# Notes on a nanobody against class IV adenylate cyclase

## The starting design and how it sat

The target was class IV adenylate cyclase from Methanomicrobia, an enzyme of the family that makes cyclic AMP from ATP; the sequence used may be one domain of it. The binder was a nanobody of 112 residues. Every structure and every ranking in these notes was computed, and nothing here was measured at the bench.

Target sequence: MIEVEVKARAPPDLEQRILALGASPLAVETHRDIYLNGLPCDRDFARTDEALRIRIKEQGAFLTYKGPKLDSLSKSRQEITVQVDDPSAAEALLSSLGFVRSMEVRKVRRKYRLGDLVIALDQVEGLGSFVEVEVMALPADWEGRRQEVLDLLSRLGAEEHIRASYLELMLQRKS

Starting binder sequence: EVQLVESGGGLVQAGGSLRLSCVASGITISSDVMAWYRQPPGNERDWVATILSRLIFYADSVKGRFTVSRDNAKNTLYLQMNSLEPEDTATYYCWDLDNDIWGQGTLVTVSS

A model of the two together, with the target as the first chain:
């Protein structure tokens, strides 16, 4: 199974429109994402297309490593996640290993289910509003499923597709 | 001039079937996002199903019993309703999201 995921800028009233299509609420989550990087002369995740994050949310704190994208068409990455019970200690551990905090991203994520689609409406502090739509697809069918997601987003007025992560967007704003 | 007209409602016994039609005139609905809603007596309209291109979504309460289809040559949206239950009693409306147009509705009554 392949995860098909598309991100776009969210137009106003998007929540009303997806509810009118029959989307049902799944969760509202508040994320505080602390991103870490290696030292510039040793391991620079921006150059290697990697990410290291401590996410603090209502369900607990989670340490995630994301590897480089595996190809240019899919957003597939190796992702390794562990739950941590003390995010401050986890950060201190990583700092002792040579990682440094590079960025903090805060958002409120409202998740909805529409059929086999998961729709996330994100309000990202400092960046504005975004929508992400994801669906699992068979390898033979993923391009068709991706086009269906793109068509849905177009009908909802969310035509500005974004390949950059929120981390990348935040870093672009600071530079 | 532009309108959606539902038909095919009526009285049916529990376990029975009905097929509703929504015929569009003054607009072409072949590529539009279309939905079925229903309004039970004394209640608000509830979402039943949505069709967008090849994507079809159903409310959990009707999944497996109802089927949406579209006949582009006839400019018509269908709702095939099987295994009807008394809780399905409602006025059924079709809605064109792209044009924001509702039909006048067709009454379905399911007796026990």
């Amino acid at each position: 199974m392949i995860e098909v995921e598309v991100k776009a800028r969210a137009p106003p009233d998007l929540e009303q429109r997806i509810l009118a299509l029959g989307a049902s609420p799944l969760a509202v989550e508040t994320h505080r994402d602390i991103y870490l990087n290696g030292l510039p002369c040793d391991r620079d995740f921006a150059r290697t297309d990697e990410a290291l994050r401590i996410r603090i949310k209502e369900q607990g704190a989670f340490l995630t490593y994301k590897g480089p994208k595996l190809d240019s068409l899919s957003k597939s990455r190796q992702e390794i996640t562990v739950q941590v019970d003390d995010p401050s200690a986890a950060e201190a551990l990583l700092s002792s290993l040579g990682f440094v905090r590079s960025m903090e991203v805060r958002k409120v994520r409202r998740k909805y289910r529409l059929g086999d689609l998961v729709i996330a409406l994100d309000q990202v502090e400092g960046l504005g509003s975004f929508v992400e739509v994801e669906v699992m697809a068979l390898p033979a069918d993923w391009e068709g499923r991706r086009q269906e997601v793109l068509d849905l987003l177009s009908r909802l007025g969310a035509e500005e597709h974004i390949r950059a992560s929120y981390l990348e967007l935040m870093l672009q704003r600071k530079s | 001039e532009v309108q959606l007209v539902e038909s095919g409602g009526g009285l049916v016994q529990a376990g029975g079937s009905l097929r509703l039609s929504c015929v569009a005139s003054g607009i072409t609905i072949s590529s539009d996002v279309m939905a079925w809603y229903r309004q039970p007596p004394g209640n608000e309209r509830d979402w039943v199903a949505t069709i967008l291109s090849r994507l079809i979504f159903y409310a959990d309460s009707v999944k497996g019993r109802f089927t949406v289809s579209r006949d582009n040559a006839k400019n018509t949206l269908y709702l095939q309703m099987n295994s009807l239950e008394p809780e399905d009693t409602a006025t059924y409306y079709c809605w064109d999201l792209d044009n924001d147009i509702w039909g006048q509705g067709t009454l379905v009554t399911v007796s026990s």

In the predicted complex, the binder sat across helical residues of the target, with one edge on a strand and loop patch. The target's L21 was a hub. The side chains of the binder's W47 and T50 both hydrogen-bonded to its backbone and packed against it, and L97 in CDR3 packed there too. Next to it, the side chain of the binder's Y37 hydrogen-bonded to the backbone of the target's A20, and W95 packed on the same residue.

The target's R155 was a second hub. The binder met it with a backbone hydrogen bond from S31, packing from V33 and a salt bridge from D98. In CDR2, L52 lay on the target's L152, L55 on E148, and F57 on the patch formed by L114, G115 and L117. The binder's D60 formed a salt bridge with the target's R113, while K63 placed a like charge near the same arginine.

## CDR1, CDR2 and position 97

The first variant carried S31→N + L55→F + L97→D. It ranked far lower than the starting design, which stayed the working design, and the model could no longer place the binder with confidence. L97 had packed on the target's L21. Aspartate is charged where leucine was greasy, so a lost hydrophobic contact probably contributed, though the three swaps were never separated.

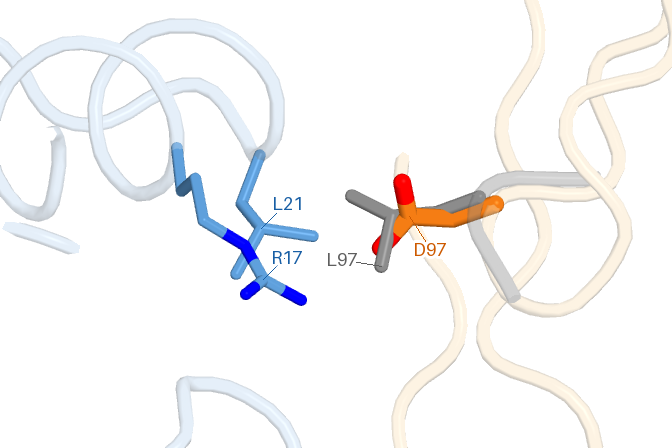
L97→D, laid onto the earlier design's pose, with the target's R17 and L21; the old side chain is gray, the new one orange and the target blue. Dashes in these pictures mark polar contacts in a single prediction; a bond that most other predictions lack is treated as absent in the text.

Next came L52→I + L97→I. This pair also ranked far lower, again without a trustworthy placement, and was dropped. The leucines had rested on the target's L152 and L21. Isoleucine has the same size and greasiness as leucine and differs only in how it branches, so the contacts alone do not explain so large a fall.

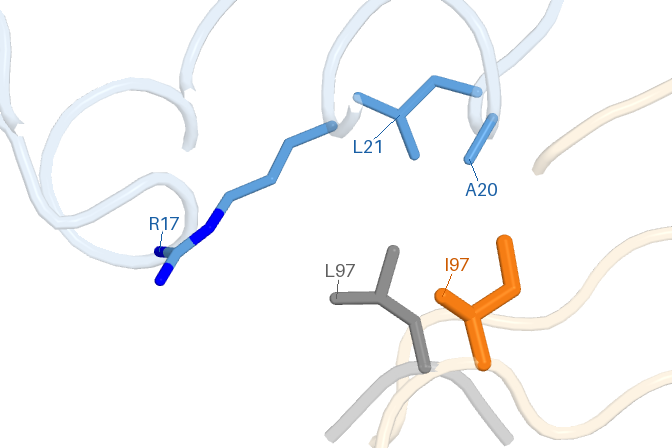
L97→I in CDR3, with the target's R17, A20 and L21.

The third variant combined S31→R + L55→Y + L97→F. Its ranking fell far below that of the working design, which was kept. The backbone of S31 had hydrogen-bonded to the target's R155, and arginine there brings a second positive charge close to the first. Repulsion between them is a plausible part of the failure, but the two new aromatic rings arrived at the same time.

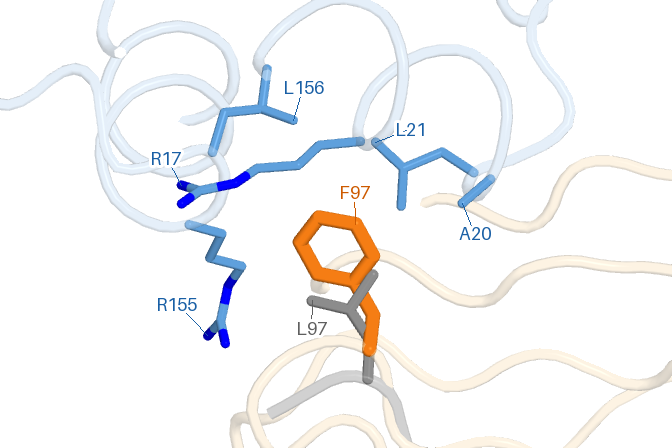
L97→F in CDR3, with the target's R17, A20, L21, R155 and L156.

## F57 and the strand patch

D32→E + F57→L was tried next on the unchanged working design. It ranked far lower, and no reliable pose survived. D32 had made only slight contact with the target's R155, and glutamate keeps its charge. F57 had covered L114, G115 and L117 of the target; leucine is smaller and has no aromatic ring, so thinner cover of that patch is the likelier weakness.

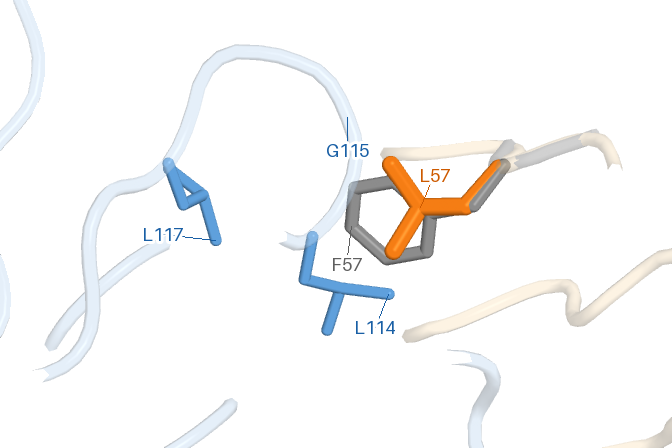
F57→L, laid onto the earlier design's pose, with the target's L114, G115 and L117.

T50→H + L55→V + F57→P followed. The result was another very large drop, and the working design stood. Three CDR2 contacts were put at risk together: T50 on the target's L21, L55 on E148 and F57 on the strand patch. Proline is much smaller than phenylalanine and probably left the patch poorly covered, although histidine and valine may have done harm as well.

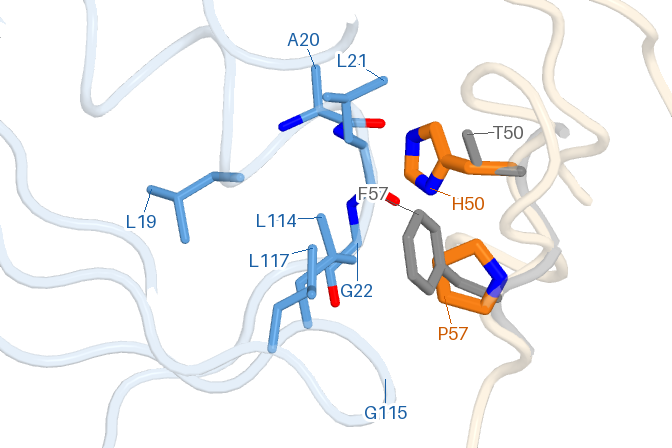
T50→H and F57→P, laid onto the earlier design's pose, with the target's L19, A20, L21, G22, L114, G115 and L117.

## T50 and the L21 backbone

The next set was V33→L + T50→E + W95→H. It ranked far below the working design and was not carried forward. T50 had hydrogen-bonded to the backbone of the target's L21 while packing on the same residue. Glutamate is larger and negatively charged, a doubtful match for a leucine. V33 had packed on the target's R155 and W95 on A20, so changes there may count too.

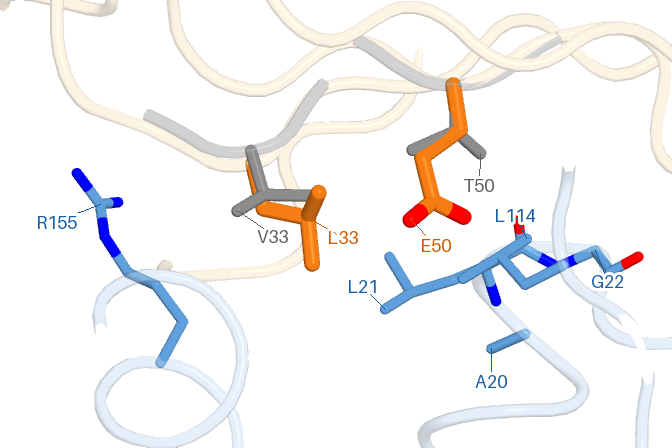
V33→L and T50→E, laid onto the earlier design's pose, with the target's A20, L21, G22, L114 and R155.

With T50→A + W95→P + D98→N, the ranking again came out far lower, and the working design was unchanged. Alanine has no hydroxyl, so its side chain cannot make the hydrogen bond that T50 gave to the target's L21 backbone, and this may have mattered. The variant also replaced W95, which had packed on A20, and removed the charge that D98 had paired with R155, so the blame cannot be divided.

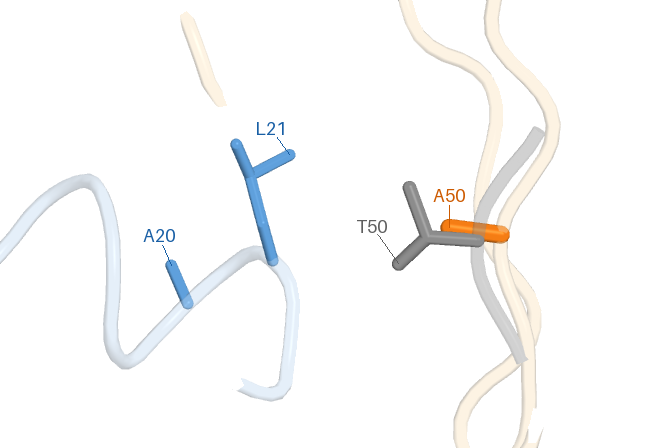
T50→A, laid onto the earlier design's pose, with the target's A20 and L21.

T50→V + L55→R + F57→Y fared no better: it ranked far lower, lost its confident placement and was set aside. Valine is close to threonine in size but has no hydroxyl, which again points, tentatively, to the bond with the target's L21 backbone. At position 55, arginine carries a charge opposite to that of the target's E148, yet this did not rescue the variant. Tyrosine kept a ring at position 57 but added a polar group.

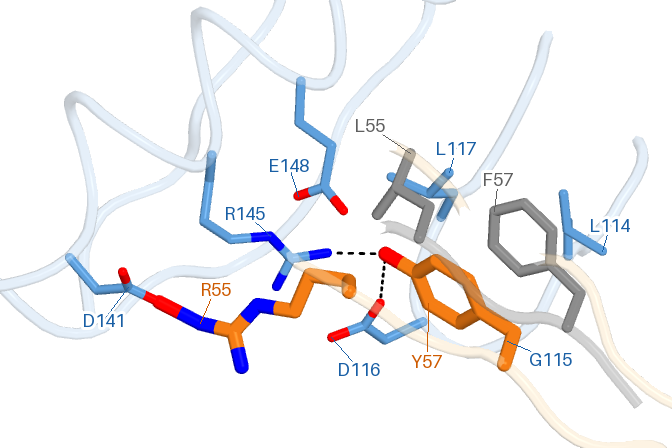
L55→R and F57→Y, with the target's L114, G115, D116, L117, D141, R145 and E148.

## Positions 31 and 33 beside R155

The swaps S31→N + V33→T were made together. This variant ranked higher than the starting design and became the new working design. N31 kept the backbone hydrogen bond to the target's R155. T33 gave up the packing of V33 and made only light contact with L21 and R155. Elsewhere, the binder's L52 gained packing on the target's L21, and L97 gained packing on A20. That fuller leucine packing may explain the gain, but the share owed to each swap is unknown.

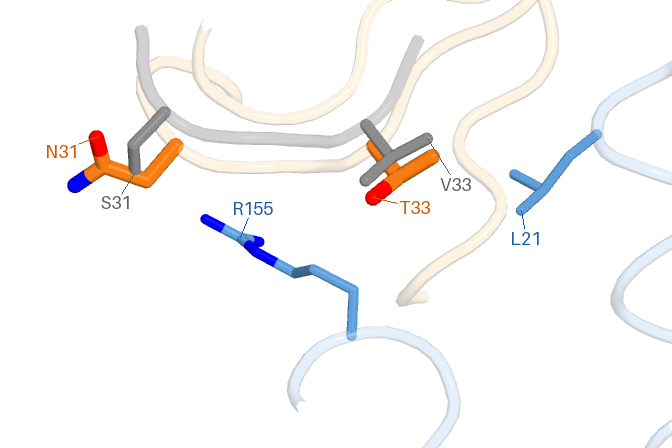
S31→N and V33→T in CDR1, with the target's L21 and R155.

## CDR2 along the E148 to R155 helix

On the new working design, L52→I + S53→I came next. It ranked lower, by a plain margin rather than a collapse, and was set aside. I52 kept all the contacts of L52, with the target's L21, L152 and R155. I53 turned a faint touch on D151 into packing on D151 and R155, and L55 added L152. More contact did not mean a better prediction; a greasy side chain against two charged residues may be a poor match.

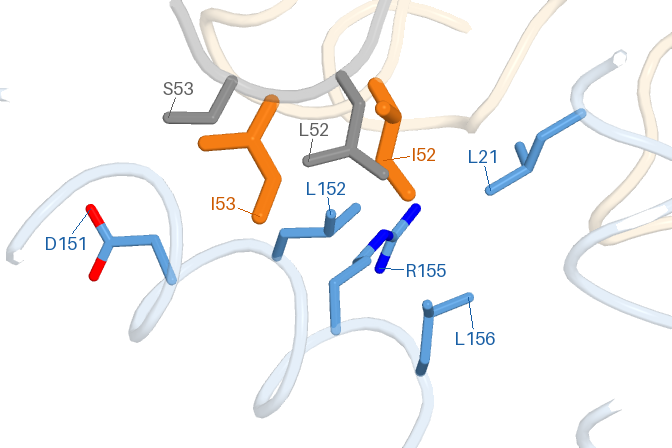
L52→I and S53→I in CDR2, with the target's L21, D151, L152, R155 and L156.

D32→E + L52→V + F57→L then ranked far lower, with no dependable pose, so the working design held. L52 now packed on the target's L21, L152 and R155, and valine is shorter, so it probably reached less of that surface. The same E32 and L57 pair had already failed in the starting design, which leaves the effect of V52 unclear.

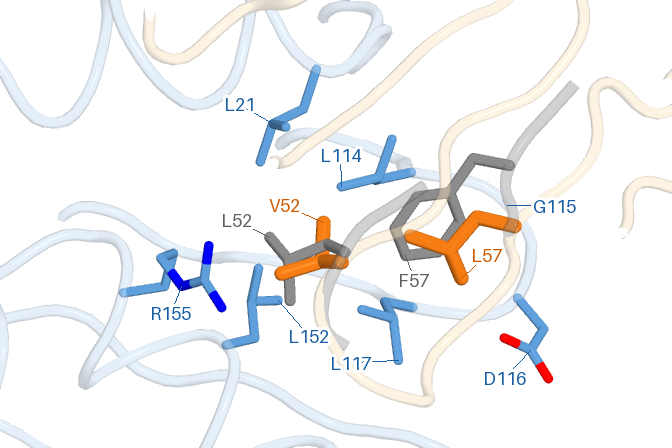
L52→V and F57→L, with the target's L21, L114, G115, D116, L117, L152 and R155.

The following variant held L52→Y + R54→P + L55→Y. It, too, dropped far down the ranking and was discarded. Both leucines lay on the target's helix, L52 across L152 and its neighbors and L55 on E148. Tyrosine is bulkier and more polar, so two of them may have fitted badly. R54 had only brushed E148, but proline also removed its positive charge.

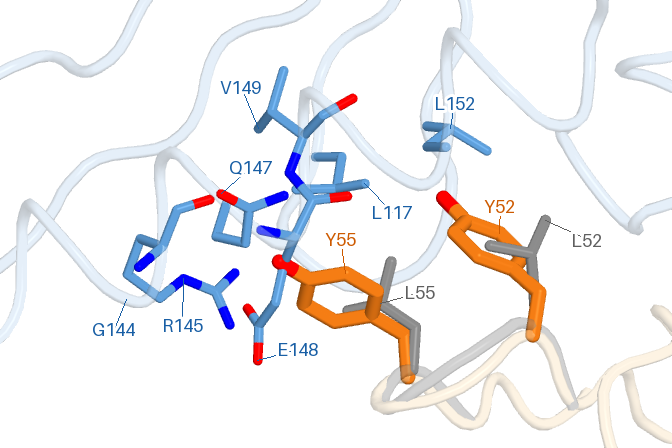
L52→Y and L55→Y, laid onto the earlier design's pose, with the target's L117, G144, R145, Q147, E148, V149 and L152.

N31→S + R54→P + D98→L reversed one earlier swap and added two others. The ranking was far lower, and the working design remained as it was. Leucine is uncharged and cannot replace the salt bridge between D98 and the target's R155, a possible cause of the fall. Yet P54 had also been present in the previous failure, and S31 had returned, so the cause stayed open.

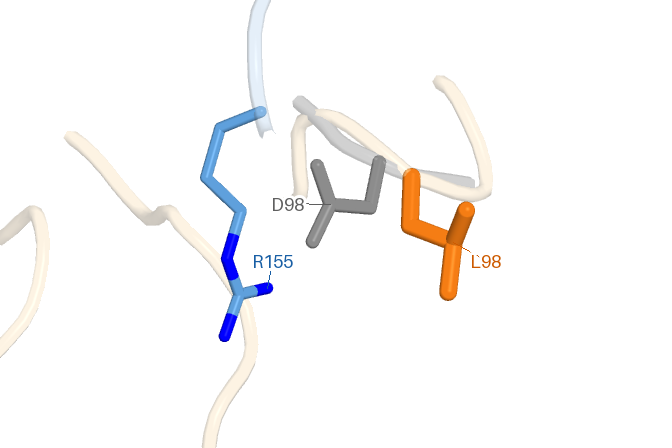
D98→L in CDR3, laid onto the earlier design's pose, with the target's R155.

Then came L52→W + S53→H + L55→Y, which ranked far lower, gave no credible placement and left the working design in place. L52 and L55 were again replaced by large aromatic side chains, where leucines had packed on the target's L152 and E148. Excess bulk is a reasonable suspicion. S53 had made little contact with D151, so the contacts say little about histidine there.

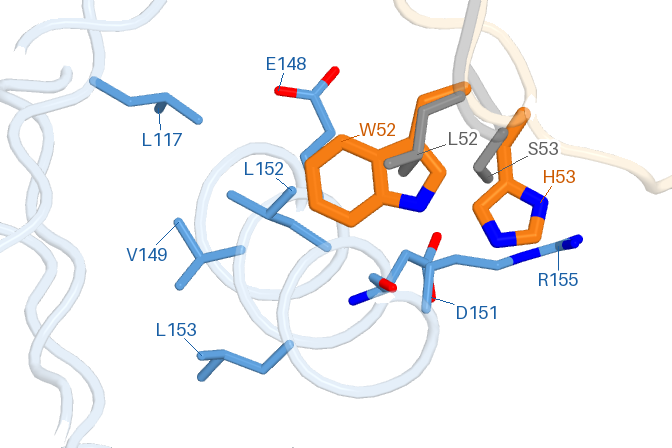
L52→W and S53→H, laid onto the earlier design's pose, with the target's L117, E148, V149, D151, L152, L153 and R155.

## CDR2 and CDR3 together

S53→G + L55→M + L97→M was the next combination. It ranked higher and replaced the working design. M55 still packed on the target's E148 and M97 on L21, though M97 lost the contact with A20. G53 touched D151 and R155 lightly. N31 gained a further hydrogen bond to R155, while D98 lost its salt bridge with that residue. Methionine is greasy, flexible and close to leucine in size, which may be why both main contacts survived. With gains and losses mixed, the contacts do not fully explain the improvement.

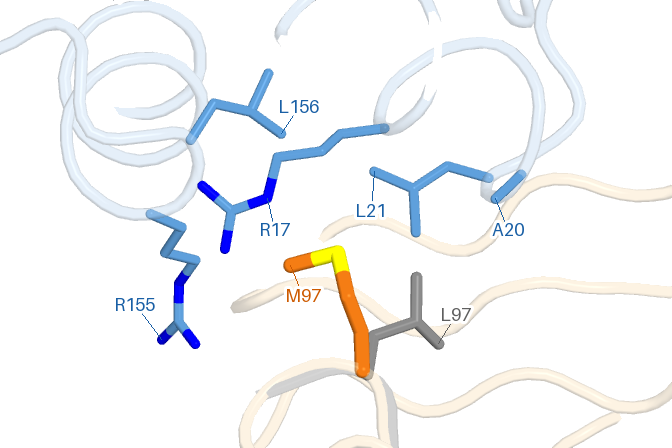
L97→M in CDR3, with the target's R17, A20, L21, R155 and L156.

## Positions 33 and 57

T33→D + F57→L was tested on this newer working design. It ranked far lower and was not kept. Aspartate could in principle attract the target's R155, but any such benefit did not carry the variant. L57 again put a smaller, non-aromatic side chain over L114, G115 and L117, and weaker cover there is the more consistent explanation, though not an isolated one.

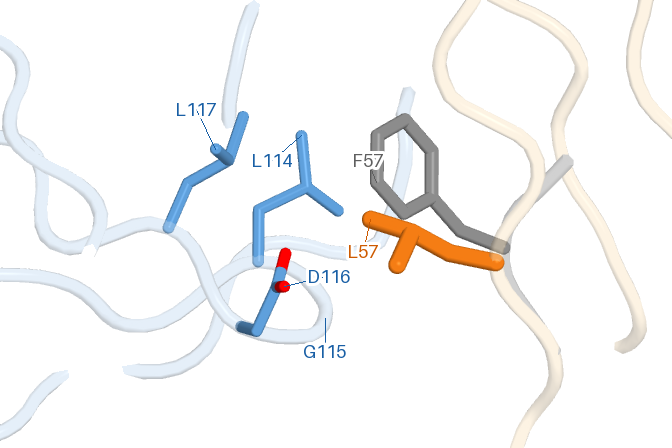
F57→L, laid onto the earlier design's pose, with the target's L114, G115, D116 and L117.

The best design overall was therefore the one with S31→N + V33→T + S53→G + L55→M + L97→M. It ranked far higher than the starting design, and its interface was predicted with confidence.

Final binder sequence: EVQLVESGGGLVQAGGSLRLSCVASGITISNDTMAWYRQPPGNERDWVATILGRMIFYADSVKGRFTVSRDNAKNTLYLQMNSLEPEDTATYYCWDMDNDIWGQGTLVTVSS

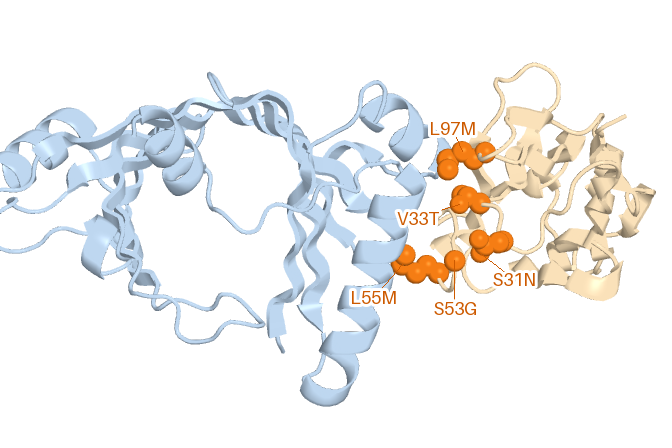
The whole final complex, with the target in pale blue, the binder in pale orange and the side chains that differ from the start as orange spheres.

## What this target wants from a binder

No swap was ever tested alone, so these lessons are what the predictions favor, not proven rules.

The L21 hub favors a small side chain with a hydroxyl at position 50. Threonine held the backbone bond and the packing, while every variant with histidine, glutamate, alanine or valine there fell far. W47 and Y37, never changed, made hydrogen bonds to the backbones of L21 and A20 and are sensible to keep. So is W95 on A20, since the variants with histidine or proline there ranked far lower.

The strand patch at L114, G115 and L117 favors phenylalanine at position 57. Leucine, proline and tyrosine all appeared only in variants that dropped far.

The helix favors greasy, unbulky side chains. Leucine at position 52 outlasted isoleucine, valine, tyrosine and tryptophan. At position 55, on E148, methionine belonged to the best design, while phenylalanine, tyrosine, valine and arginine came with failures. Position 97, on L21, followed a similar pattern: methionine did well in company, and aspartate, isoleucine and phenylalanine did not.

Around R155, asparagine at position 31 and threonine at position 33 were part of a gain, whereas arginine at 31 is best avoided because it adds like charge. The D98 salt bridge was absent from the best predicted interface, so it may not be essential, but both variants that replaced D98 fell far. At position 53, glycine came with a gain and isoleucine with a loss, a hint that extra greasy contact beside D151 and R155 is not worth seeking.